The target is an exonuclease domain-containing protein from Bacillales.

Target sequence: MNYIIFDLEATCWENDRTKQNEIIEIGAVKLNENLAVIGEFQTFIKPKLNPILSDFCKKLTSISQKEVDQAPSFGEAISHFQNWIGSEYHLCSWGFYDKKQLKIKYSSKYLIG

Starting minibinder sequence: MKKFSLSKIEYAIILFPVLYRAFRKGKKLSEIFEAALEIASEFPDSASPEEVYEKGRKVAEEIEKQ

This is the structural model for those sequences.
Amino acid sequence: MNYIIFDLEATCWENDRTKQNEIIEIGAVKLNENLAVIGEFQTFIKPKLNPILSDFCKKLTSISQKEVDQAPSFGEAISHFQNWIGSEYHLCSWGFYDKKQLKIKYSSKYLIG
Amino acid sequence: MKKFSLSKIEYAIILFPVLYRAFRKGKKLSEIFEAALEIASEFPDSASPEEVYEKGRKVAEEIEKQ
Repeated sequence: MNYIIFDLEATCWENDRTKQNEIIEIGAVKLNENLAVIGEFQTFIKPKLNPILSDFCKKLTSISQKEVDQAPSFGEAISHFQNWIGSEYHLCSWGFYDKKQLKIKYSSKYLIG
Repeated sequence: MKKFSLSKIEYAIILFPVLYRAFRKGKKLSEIFEAALEIASEFPDSASPEEVYEKGRKVAEEIEKQ
């Protein structure tokens, strides 16, 4: 049983809650049962609904417009990620700052898409 | 086998996004996570997630100034 530690970046705006956040980067490492790093995965993702990144987003994430413009679609990126993850895993990530517990031990589909 | 407890792994998960942004193109993801583990190992098991995050943010600021 491997552990997949991942982080997502999404489009964001400082003062506009009307826009839909879209995932624009996946970064992940794979740990074996002994908690040793055995793999890594990274992809940018081209946003569909709001393809031009805000200045706020670029400053916060350090992701450039060129990187997302040249990136695969969400569907392609998720397919690549799922293939890399494999079959027996726990997905693990840190949520927003007010989350106090990490819990990704058994439900992979809660955190993808 | 194991140098790190589960609490240290949990702390490293908190640190990973912050260090990832700071190192971005200068290090492999595996190296970034291992750096997160080293920093995580310095916290007592009673450290709050917020304390760990704040330390990570300060480390990231130092890296970005380089």

All the structures and changes in binding that follow come from computation, not measurement.

What happens if the binder takes K25->R + K28->Y + F33->H? K25 forms a salt bridge with the target's E67, K28 rests against its E40, and F33, on the binder's second helix, covers its I5, V29 and L31. Predicted affinity is much lower, and the starting design remains the incumbent. No reliable pose emerges. A polar histidine may suit that greasy patch poorly, but any of the swaps could be responsible.

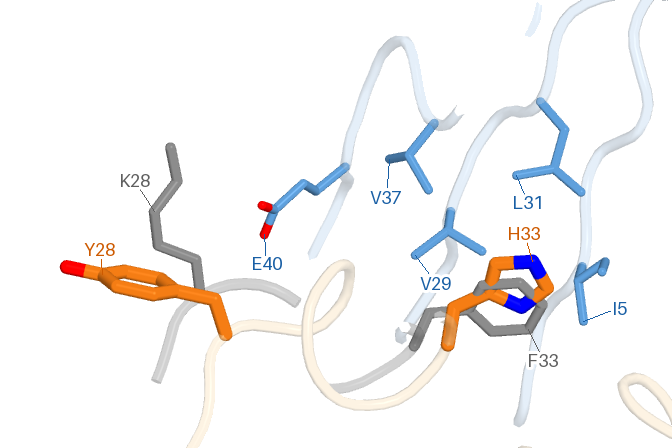
F33->H and K28->Y near the target's I5, V29, L31 and E40, with old side chains gray, new ones orange and target residues blue. Each close-up shows one of several predicted models, with close polar atoms joined by dashes; the description keeps to bonds found in a majority of the models.

How about E10->F + P49->I? E10, on the binder's first helix, has no lasting target contact, while P49, on the third, touches the target's W94. This design has lower predicted affinity and is set aside. Both new side chains lie against that tryptophan, so the contacts do not explain the loss.

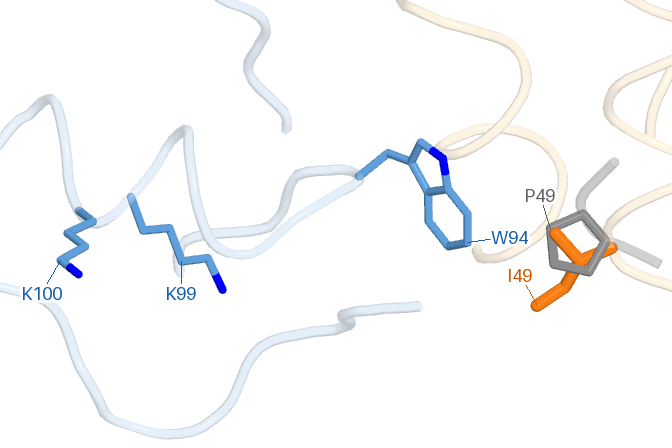
P49->I beside the target's W94, K99 and K100.

What comes of L6->M + R24->D + K28->V? L6 grazes the target's L35, and K28 meets its E40. The loop residue R24 forms a salt bridge with the target's E25, hydrogen-bonds to its T61 backbone and touches its S62. Predicted affinity is lower, with no dependable pose. Aspartate would face a glutamate of like charge, a plausible cause, though the other swaps may contribute.

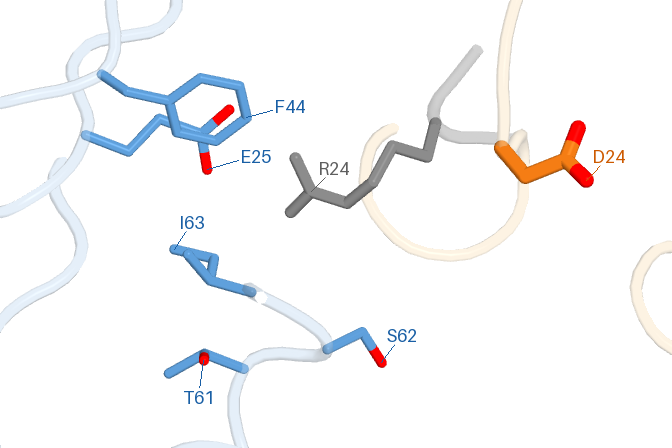
R24->D near the target's E25, T61 and S62.

And F16->W + R24->L + L29->I? F16, on the first helix, lies over the target's I5 and D7. R24 pairs with the target's E25, and L29, on the second helix, contacts its G27, E40 and Q42. The predicted affinity comes out far lower, and the binder's placement is uncertain. Tryptophan may crowd the target's strands, and leucine cannot form a salt bridge, but the effects cannot be separated.

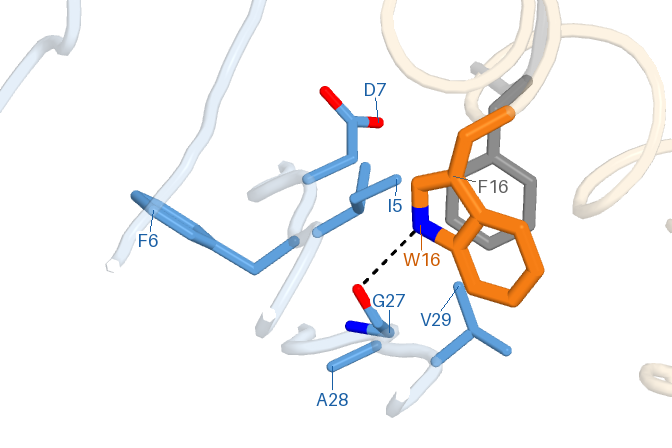
F16->W over the target's I5, D7, G27 and V29.

What would L6->H + F16->L do, given that L6 only brushes the target's L35 and F16 sits on its I5 and D7? Much lower affinity is predicted, without a trustworthy pose. Since F16 has the more substantial contact, losing its ring is the likelier cause.

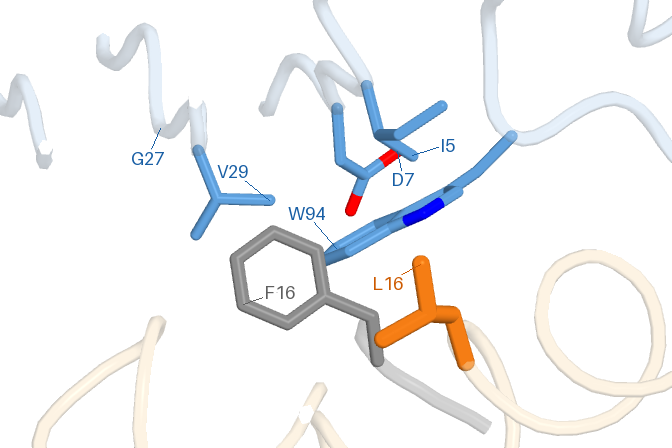
F16->L with the target's I5, D7, G27 and V29.

How does E10->H + I13->V + F16->Y fare? All sit on the first helix: E10 has no steady partner, I13 touches the target's I5, S93 and W94, and F16 its I5 and D7. Predicted affinity is lower, and no convincing complex forms. Valine may leave a gap, or tyrosine's hydroxyl may lack room.

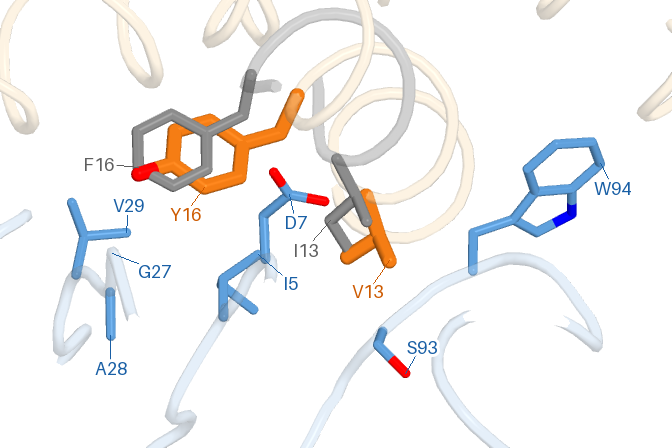
I13->V and F16->Y near the target's I5, D7, S93 and W94.

What about F16->L alone, replacing the ring that rests on the target's I5 and D7? Predicted affinity is far lower, again with no reliable pose. This swap is therefore enough to account for the loss seen when it accompanied L6->H. Leucine is hydrophobic too, so the site probably needs phenylalanine's broad, flat shape.

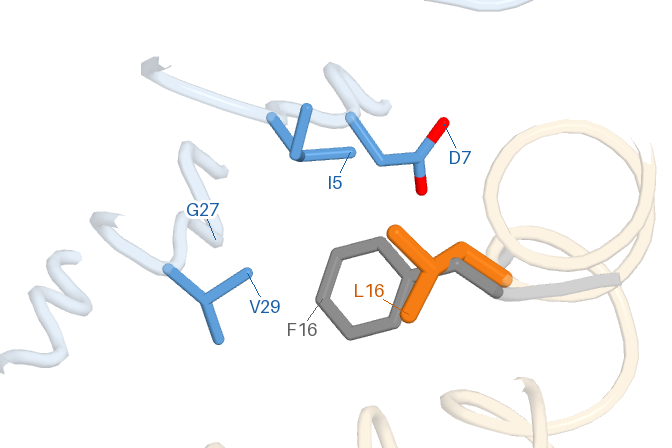
F16->L, overlaid on the incumbent's pose, with the target's I5, D7, G27 and V29.

Where does I14->V + F33->M lead? I14, on the first helix, touches the target's W94, and F33 covers its I5, V29 and L31. Predicted affinity is higher, and this design becomes the incumbent. V14 keeps the tryptophan contact and adds the target's I112, while M33 keeps its patch and reaches the target's V37. Elsewhere, the binder's I9 meets the target's Y3, F16 meets its G27, and R21 gains a salt bridge with its D7. Flexible methionine may let the helices settle more closely, although neither swap is tested alone.

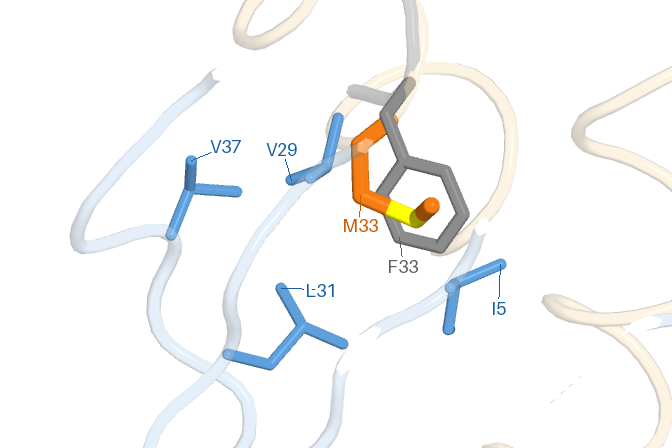
F33->M against the target's I5, V29, L31 and V37.

What follows from R24->N + L29->F + Y53->K? In the incumbent, R24 forms salt bridges with the target's E9 and E25 and contacts its T61. L29 touches the target's E40, and Y53, on the third helix, its W94. This design's predicted affinity is much lower, and its pose is unresolved. Lost charge pairing, extra bulk at 29 and a lost aromatic contact are all possible causes.

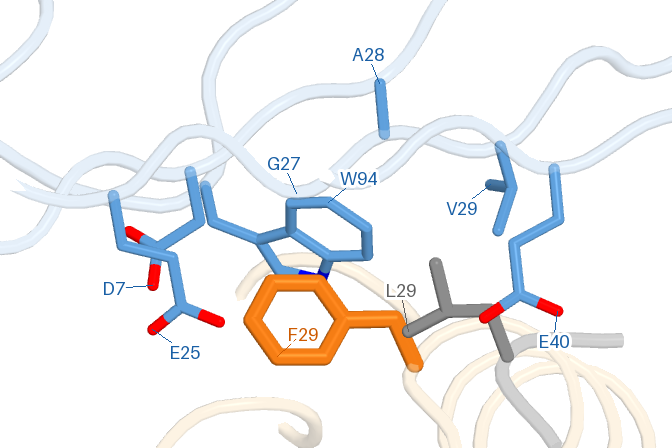
L29->F near the target's E25, G27, V29 and E40.

What does Y20->H do? This tyrosine on the first helix hydrogen-bonds to the target's E25 and lies against both that residue and its G27. Higher affinity is predicted, and the swap is carried forward. H20 hydrogen-bonds to the target's D7 instead. The binder's R21 loses its salt bridge to that aspartate but touches the target's L60, and R24 settles against its S62. A shorter polar ring seems to fit this acidic spot better.

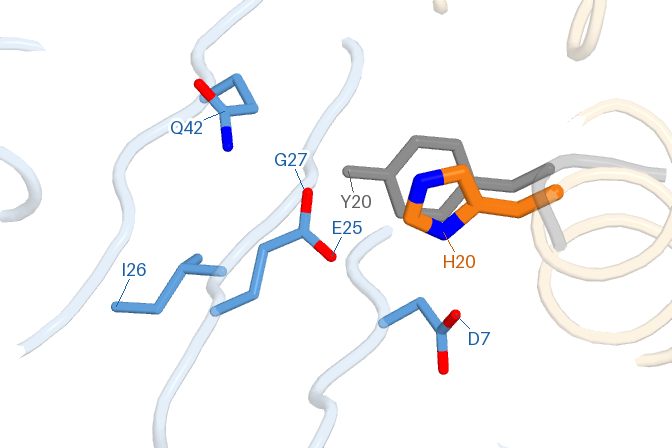
Y20->H among the target's D7, E25 and G27.

And S30->E? S30, on the second helix, hydrogen-bonds to the target's E40 through both its backbone and its side chain. Predicted affinity is lower, so serine stays. The glutamate keeps the backbone bond and touches the target's V37, and the binder's K25 gains a bond to the target's S62 backbone. But the serine's side-chain bond is gone, and a negative charge now sits close to the target's E40, which probably outweighs those gains.

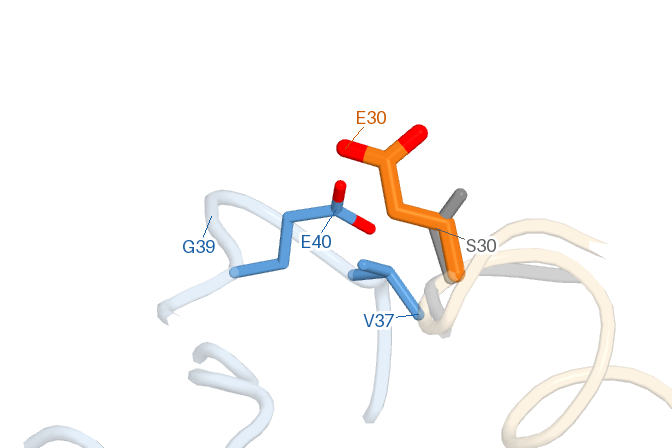
S30->E beside the target's V37, G39 and E40.

How will F16->V + H20->M + K28->E turn out? F16 now spans the target's I5, F6, D7 and V29, H20 bonds to its D7, and K28 skims its E40. Predicted affinity ends up far lower, with no credible pose. Losing the ring at 16 fits the leucine result, though methionine also forfeits a hydrogen bond and glutamate may repel the target's E40.

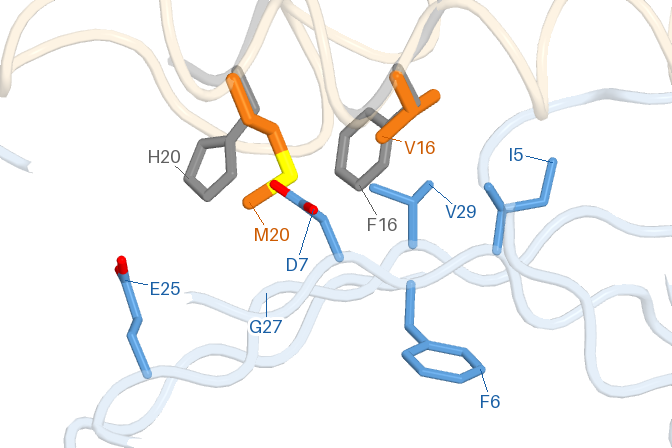
F16->V and H20->M, overlaid on the incumbent's pose, near the target's I5, D7, E25 and V29.

What happens with V14->I + K25->R, where V14 touches the target's W94 and K25 pairs with its E67? Predicted affinity is essentially unchanged, and the incumbent stays. I14 holds the same contact. R25 switches its salt bridge to the target's E25 and touches its F44, while the binder's R24 leaves the target's S62. Both positions appear to tolerate a similar side chain, which hints that methionine mattered more in I14->V + F33->M.

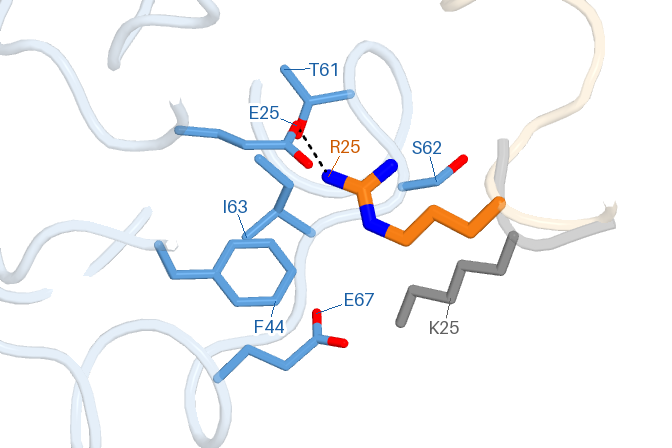
K25->R with the target's E25, F44, S62 and E67.

What about I9->L + I13->T + R21->K, all on the first helix? I9 touches the target's Y3 and L35, and I13 its I5, C92, S93 and W94. R21 pairs with the target's E9 and rests on its L60. The predicted affinity is higher, making this the new incumbent.

L9 retains the old contacts and adds the target's I5, C92 and I112. T13 sits against the target's C92, S93 and I112, while K21 only grazes its former partners. The binder's F4 gains the target's Y3 and E33, and K25 bonds to its S62 backbone, though M33 loses its L31. The smaller threonine may give leucine room to fill a hydrophobic pocket, but the credit belongs to the set.

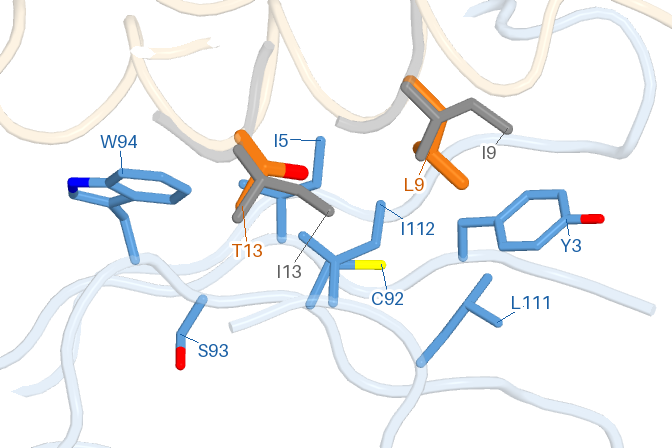
I13->T and I9->L among the target's Y3, I5, C92, S93 and I112.

What is the effect of L9->A + T13->I + K25->R? L9 nestles among the target's Y3, I5, L35, C92 and I112, and T13 meets its C92, S93 and I112. K25 binds the target's E67 and S62 backbone. Much lower affinity is predicted. A9 reaches only the target's L35, I13 resumes its earlier contacts, and R25 turns to the target's E25. The binder's M33 regains the target's L31, but F16 loses its G27. Since I13 and R25 were tolerated before, the emptied pocket at 9 is the leading suspect.

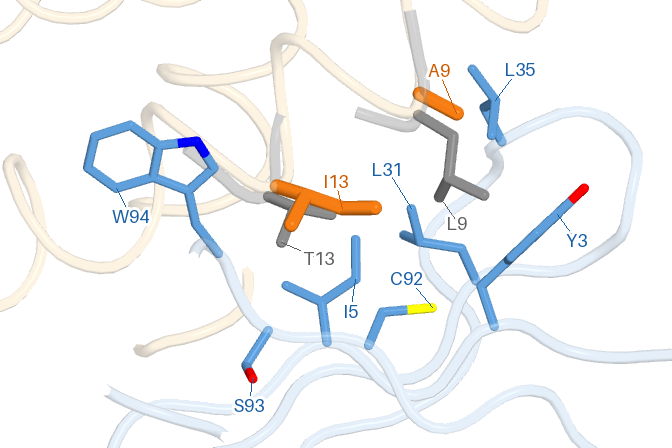
T13->I and L9->A near the target's Y3, I5, L35, C92 and W94.

How does E10->W + L37->E compare? E10 now touches the target's I112, and L37, on the second helix, lies on its L31 and L35. Predicted affinity is far lower. Neither new side chain finds a steady partner, and the binder shifts, making fresh contacts through K8, T13 and F16 while F4 loses the target's Y3, E33 and L35. A charge on that hydrophobic patch is a likely cause, though tryptophan may share the blame.

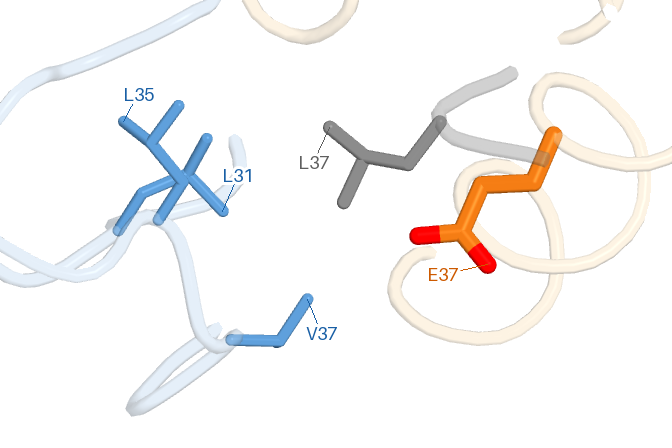
L37->E facing the target's L31, L35 and V37.

And L9->M + E34->D? L9 fills the pocket around the target's Y3, I5, L35, C92 and I112, and E34, on the second helix, rests on its V37. The design is passed over, as its predicted affinity is lower. M9 misses the target's I112, the shorter D34 hardly reaches its V37, and the binder's F4 again loses its contacts. Both swaps seem to loosen the fit.

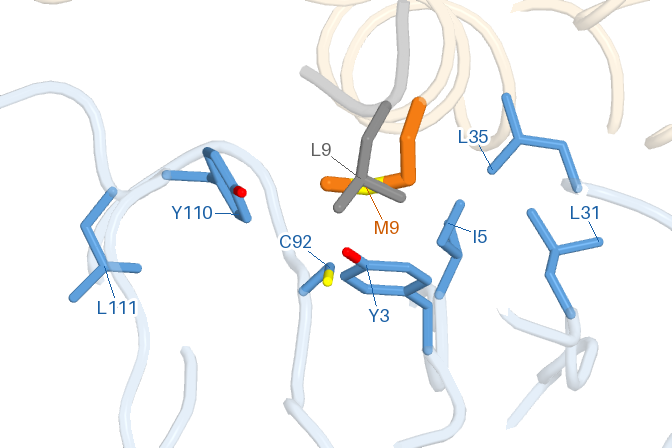
L9->M among the target's Y3, I5, L35 and C92.

The best design carries I9->L + I13->T + I14->V + Y20->H + R21->K + F33->M. Its predicted affinity is much higher than the starting design's, and its interface is modelled with confidence.

Final sequence: MKKFSLSKLEYATVLFPVLHKAFRKGKKLSEIMEAALEIASEFPDSASPEEVYEKGRKVAEEIEKQ

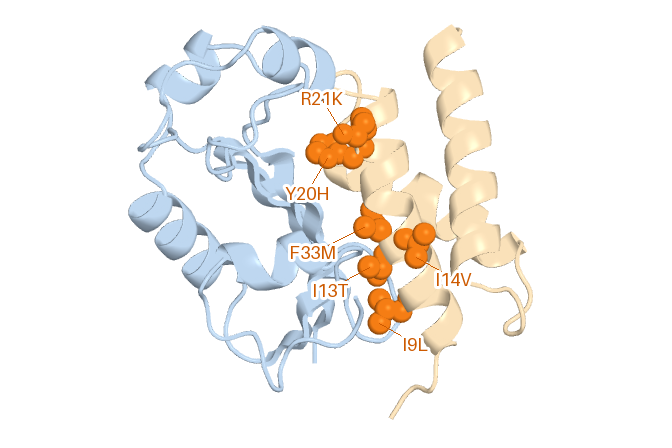
The final complex, with the target pale blue, the binder pale orange and side chains that differ from the start as orange spheres.

What, then, does this target want? The predictions favor well-fitted hydrophobic side chains over its strands and neighboring loops. Phenylalanine at binder position 16, on the target's I5, D7 and V29, has the most direct support. Designs changing several positions at once also favor leucine at 9 beside a small threonine at 13, methionine at 33, and leucine at 37 on the target's L31 and L35. Valine or isoleucine at 14 serves against the target's W94.

Around that core, the predictions favor polar partners for the target's acidic residues: histidine at 20 for D7, serine at 30 for E40, and positive side chains at 24 and 25 near E25, S62 and E67. They disfavor glutamate at 30 and leucine at 16 and, less certainly, shrinking 9, replacing the arginine at 24, or putting polar groups at 33 or 37. Adding hydrophobic bulk does not by itself raise predicted affinity; shape and charge have to suit the site.